Designing a minibinder against the DABB1 barrel domain

An exposed β-sheet poses a mixed chemical problem: its nonpolar side chains need covering, while its histidines, charged groups and edge backbone need partners to replace any water they lose. Here the sheet belonged to the stress-response A/B barrel domain of DABB1 from Arabidopsis thaliana, and the binder had 85 residues.

Target sequence: VEHVVLFKLNDDDVDSGKINSMVNGINELVNLDQVLHLYCGSIHRLITTTASDFTHVLHSRYRSKEDLNAYAIHPDHVRVVKESESIREDIMAVDW

Starting binder: QSMSFKDFLFKIMGVKSEEEEVQFTVAFAIEAVKVFRKEGKLSEKFKKKLRKRILKNLSKYFKDGVEEYAEFIVDALAGANIRRV

Folding the sequences together gives this model.
């Protein structure tokens, strides 16, 4: 199961430290048992980028929808989501 | 790393690294979101629009296997869960 999350982060008044904390906190989730692959970073590094207003991306892989759901409710994931709430302007998720 | 059918199709098309594969995977998700925002549902019209966008994107970079991969990823994304969080 592929899981892609597209982030539009508030860049007007956003402390770069908060963005870095979100990205680092998300990347640490690669260590959860359910996660086969996980990367979070700036979208502008992509060579195949299409025009969009998204600034950051999470890409991750799971063995099953059940493992994705277990990841989504994991306390460490919930904490990162809560701590980054103030900088997130728009979030889209795609699972397949 | 185990080779999925997706990875096999990427190799036929000439994708040289896992990083490049991930970048295209993200690009396809972005295109899917753009079409979903216009269509509001995962319909045959969604699939037609998405296929056109993916073919256009891939054809900029690759010659072989583009149509096969585009069909694979469109079929996969037609069953996706796409949502605002």

At the start, the binder's second helix lay across the sheet, and its C-terminal strand paired with the target's edge from I91 to D95. All structures and changes in binding were computed, and none was checked by experiment. Each round made two swaps in the template, meaning the best design so far.

1. V22T changed a second-helix valine resting on target H59, and R84K a strand arginine that paired with target D90 and touched M92. This form of the binder was predicted to grip more tightly and became the template. T22 hydrogen-bonded to target H37 and H59 and touched Y39, while K84 kept only M92. A hydroxyl probably suited the histidines better than a methyl, though neither swap was tested alone.

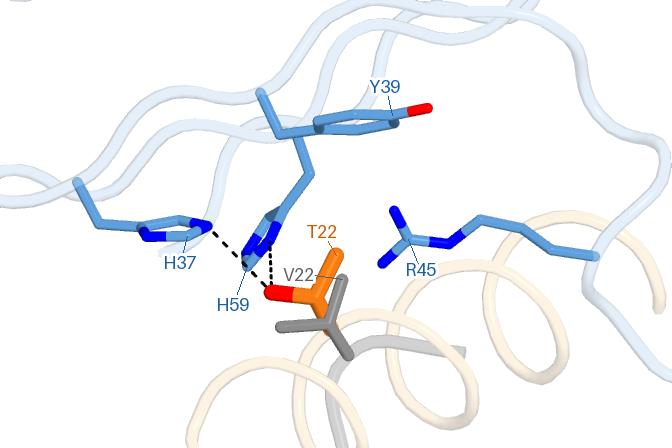
V22T beside target H37, Y39, R45 and H59, with the old side chain gray, the new one orange and target residues blue. Dashes in these pictures mark polar contacts in a single prediction; the text goes by what most predictions agree on, which may be fewer bonds.

2. E31L replaced a helical glutamate that grazed target T50, and I82E a strand isoleucine lying against target V94. The pair greatly worsened predicted binding and was dropped. L31 found no steady partner, E82 moved to target M92, and the binder shifted, breaking T22's hydrogen bonds. Placing a carboxylate against nonpolar side chains was a plausible cause.

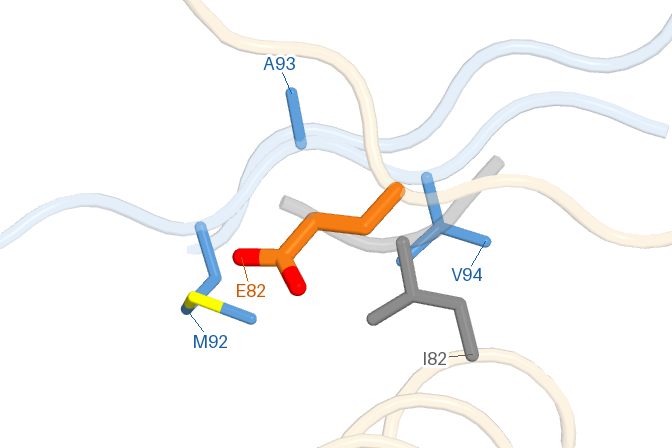
I82E with target M92, A93 and V94.

3. In the second helix, A29Y enlarged an alanine nestled against target V4, V94 and W96, while R37K altered a contact with target D90 and M92. The binder was now expected to bind far less readily, so the template stood. Both new residues kept those partners, but binder T22 lost its histidine contacts. The bulky tyrosine may have wedged the helix away from the sheet.

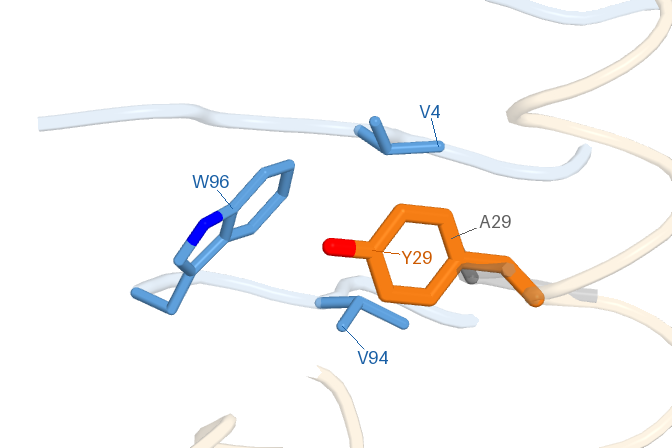
A29Y with target V4, V94 and W96.

4. E21D shortened a second-helix glutamate that only brushed target R61, and N57L replaced a third-helix residue with no steady target contact. Relative to the template, computed binding improved, and both swaps were carried forward. D21 formed a salt bridge with R61, binder F5 settled against target E2 and W96, and L57 stayed unengaged. The shorter acid may have positioned its charge better, or leucine may have steadied its helix.

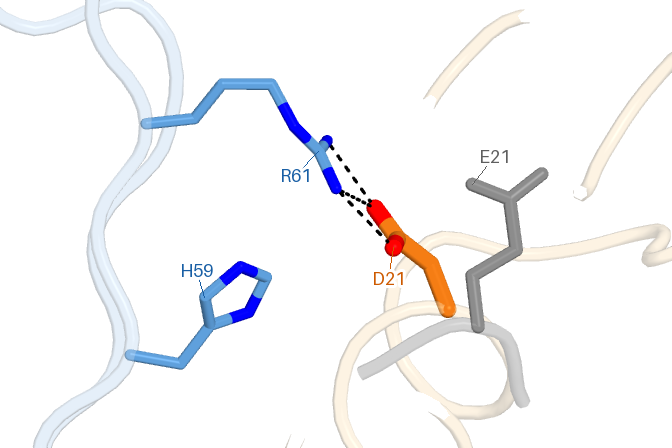
E21D with target H59 and R61.

5. F36Y added a hydroxyl to a second-helix ring touching target M92, and A78S changed a fourth-helix residue outside the interface. Together they likely left complex formation unaffected, and neither was kept. Y36 still met M92, suggesting that either ring could cover the methionine.

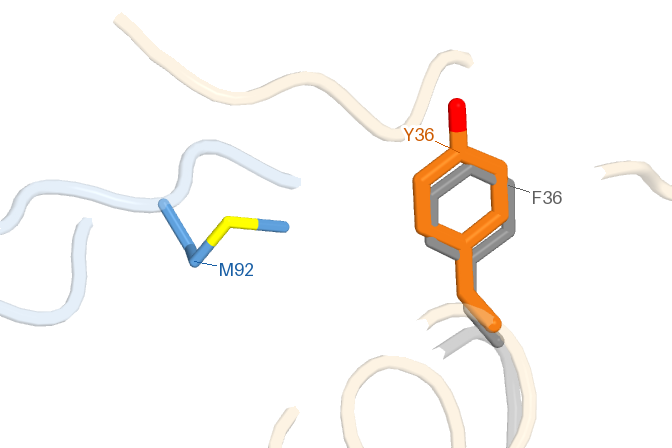
F36Y with target M92.

6. E18T changed a second-helix residue at the fringe of target H37, and A80F a loop alanine skimming target V94, D95 and W96. The variant's predicted affinity decreased, and it was set aside. T18 remained peripheral, while F80 pressed against V94 and W96. Binder K84 lost a salt bridge to target D90 that the current template showed, so fitting the ring may have disturbed the adjoining strand.

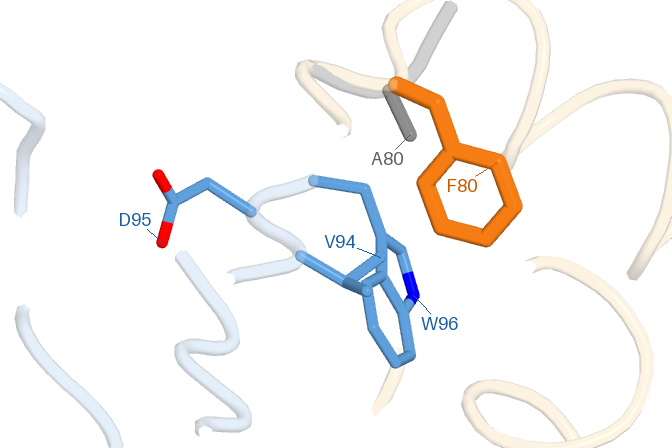
A80F with target V94, D95 and W96.

7. Q23K replaced a second-helix glutamine that touched target L46 and hydrogen-bonded to its backbone; F36Y again altered the ring on target M92. This form was modelled to grip about as tightly, and the template stayed. Y36 kept its contact, and K23 still leaned on L46 without the hydrogen bond. A new salt bridge from binder E19 to target R45 may have compensated.

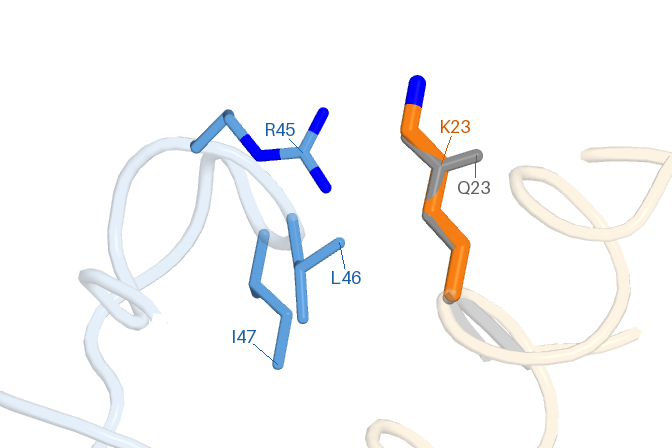
Q23K with target R45, L46 and I47.

8. D21A removed the acid paired with target R61, and Q23M the amide bonded to target L46. In the predictions, the pair tended to leave binding alone and was not adopted. A21 lost contact, and M23 lay against L46. Binder E18 took over the bridge to R61, which probably cushioned the loss.

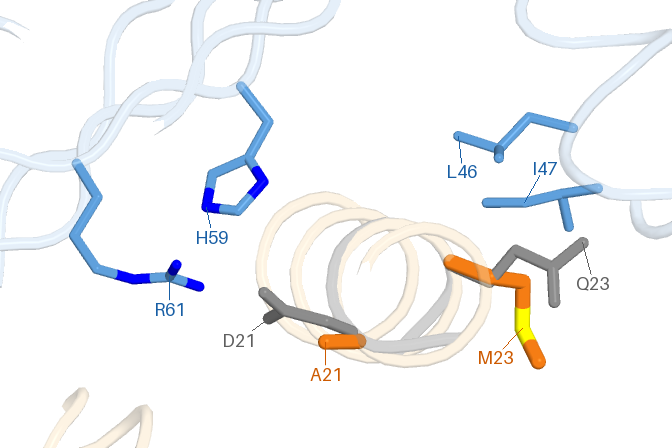
Q23M and D21A with target L46, I47, H59 and R61.

9. K6W replaced a first-helix lysine beside the like-charged target R61, and T25I a second-helix threonine against target H59 and W96. The binder was now predicted to bind much less readily, and both were discarded. I25 kept its partners, but W6 occupied target E2 and W96, which binder F5 lost, and the bridge from D21 to target R61 broke. Tryptophan may have displaced its neighbor, although crowding by isoleucine could not be excluded.

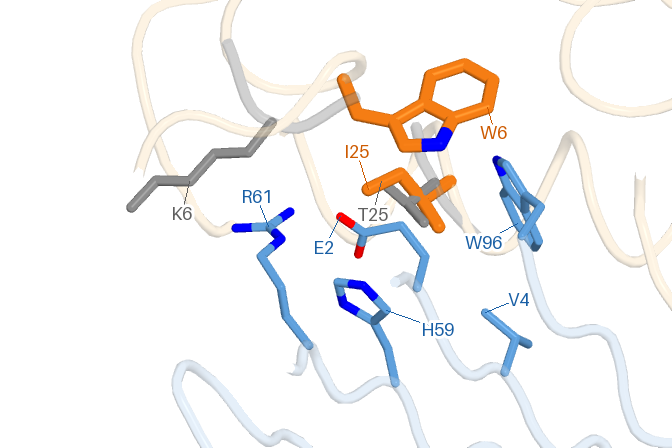
T25I and K6W with target E2, V4, H59, R61 and W96.

10. N81Y and V85Y changed residues whose backbones paired with target D95 and I91, respectively. The swaps likely made little difference to complex formation and were left behind. Both pairings survived, as did the packing against I91, presumably because main-chain hydrogen bonds can accommodate various side chains.

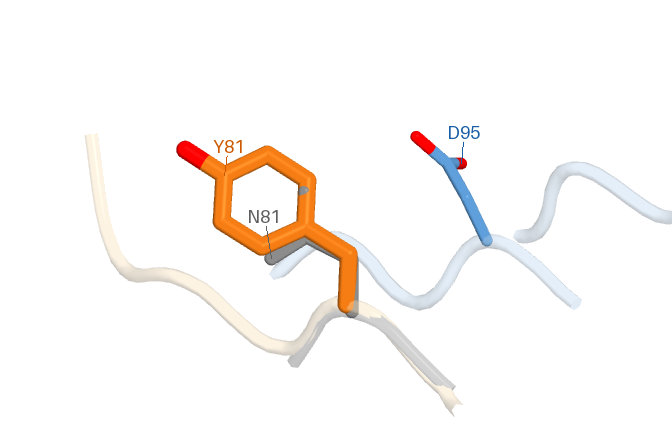
N81Y with target D95.

11. F36A removed the ring covering target M92, and L77W enlarged a fourth-helix leucine touching target W96. Computed affinity fell, so the template was retained. A36 no longer reached the target. W77 spanned target V94 and W96, while binder A29 lost V94 and V26 lost target L46. Uncovering the methionine, crowding the second helix, or both could have been responsible.

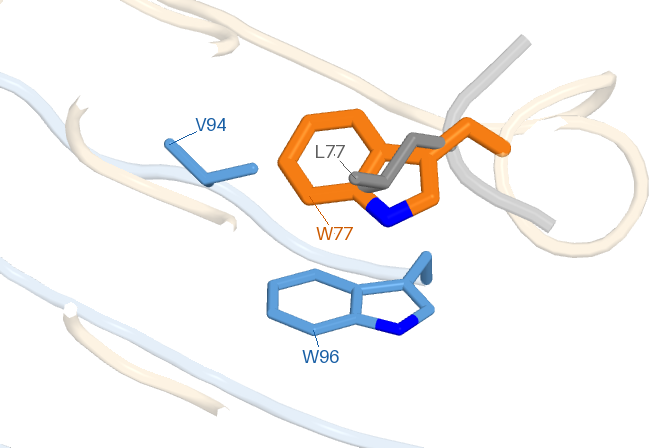
L77W with target V94 and W96.

12. E18S changed the glutamate grazing target H37, and V33W a second-helix valine against target L6, F54 and M92. This form was expected to grip just about as tightly and was not retained. S18 stayed marginal. W33 kept the valine's partners and reached target S52, but binder F36 lost M92, so the larger ring seemingly traded one contact for another.

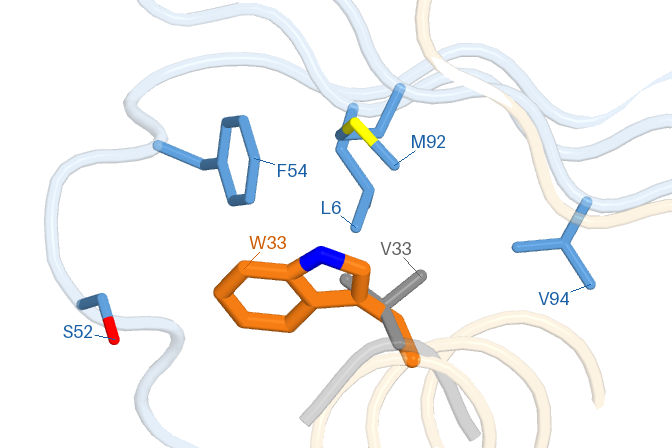
V33W with target L6, S52, F54, M92 and V94.

13. A70V altered a fourth-helix alanine without a target partner, and V85L the terminal valine paired with target I91. These tended to leave modelled binding alone, and the template stood. V70 remained out of contact, while L85 kept its pairing and also touched target A93. Extra packing at a chain end apparently counted for little.

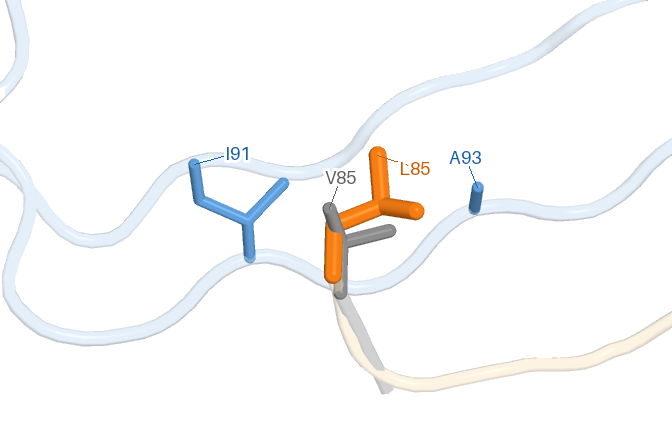
V85L with target I91 and A93.

14. D21A and Q23K again replaced the side chains bonded to target R61 and the L46 backbone. Predicted binding persisted essentially unchanged, and neither was kept. A21 made no contact, K23 lay along target L46 and I47, and binder E18 once more paired with R61. That arginine appeared to accept an acid from either position.

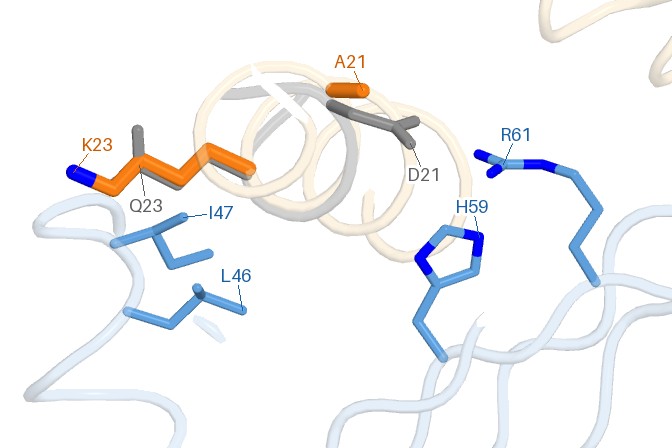
Q23K and D21A with target L46, I47, H59 and R61.

15. In the second helix, E19K reversed a charge with no steady target partner, and A27M lengthened an alanine that scarcely reached target I47 and T49. The pair likely favored complex formation and entered the template. K19 stayed free, while M27 rested on I47. Flexible methionine may have covered this nonpolar loop residue, though the charge reversal could also have contributed.

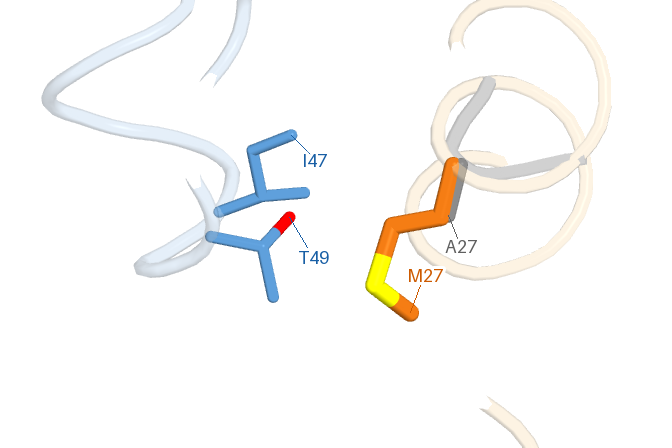
A27M with target I47 and T49.

16. T25A trimmed the threonine against target H59 and W96, and K41E reversed a loop charge outside the interface. The variant's predicted affinity was maintained, and the template did not change. A25 touched both partners and E41 none, suggesting that a small side chain sufficed at position 25.

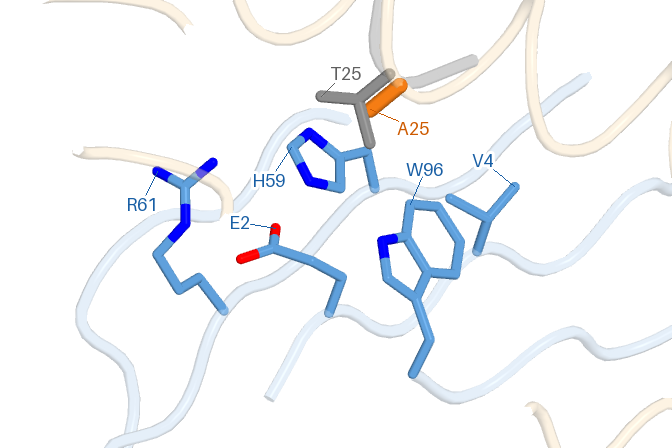
T25A with target E2, V4, H59, R61 and W96.

17. K6S removed the positive charge beside target R61, and L57N restored asparagine where leucine brushed target T49. This form was computed to grip about as tightly and was not adopted. S6 still touched R61, N57 stayed marginal, and binder M27 lost target I47. Relief of repulsion may have offset that loss, but the contacts did not settle the matter.

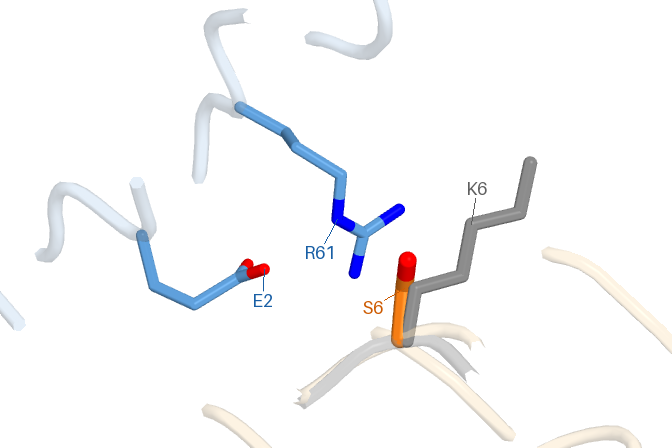
K6S with target E2 and R61.

The best design overall was the template from round 15, carrying E19K, E21D, V22T, A27M, N57L and R84K. Its predicted binding was far better than that of the starting binder.

Final binder: QSMSFKDFLFKIMGVKSEKEDTQFTVMFAIEAVKVFRKEGKLSEKFKKKLRKRILKLLSKYFKDGVEEYAEFIVDALAGANIRKV

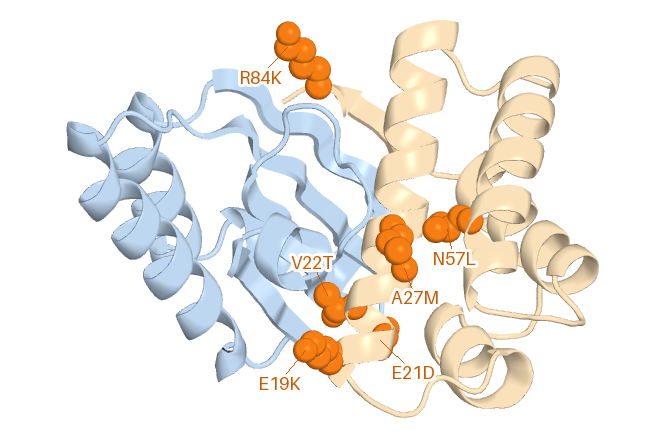
The final complex, with the target pale blue, the binder pale orange and side chains that differ from the start as orange spheres.

The predictions favored a second helix with a nonpolar face: binder V26, A29, I30, V33 and F36 covered target L46, V57, V4, W96, L6, F54 and M92, with binder F5 and L77 also enclosing W96. Around this core, they favored a small hydrogen-bonding residue at 22 for target H37 and H59, an acid at 21 or 18 for target R61, and possibly a longer nonpolar residue at 27. Binder R37 supplied a positive charge for target D53 and D90, and residues 81 to 85 paired with the sheet edge, tolerating larger side chains at both ends.

Because swaps came in pairs, the cautions remained inferences. The predictions favored keeping 25, 29 and 80 small, 36 aromatic and 82 nonpolar, and avoiding a buried acid on the strand or new bulky rings near target W96, whether from binder position 6, 29, 77 or 80.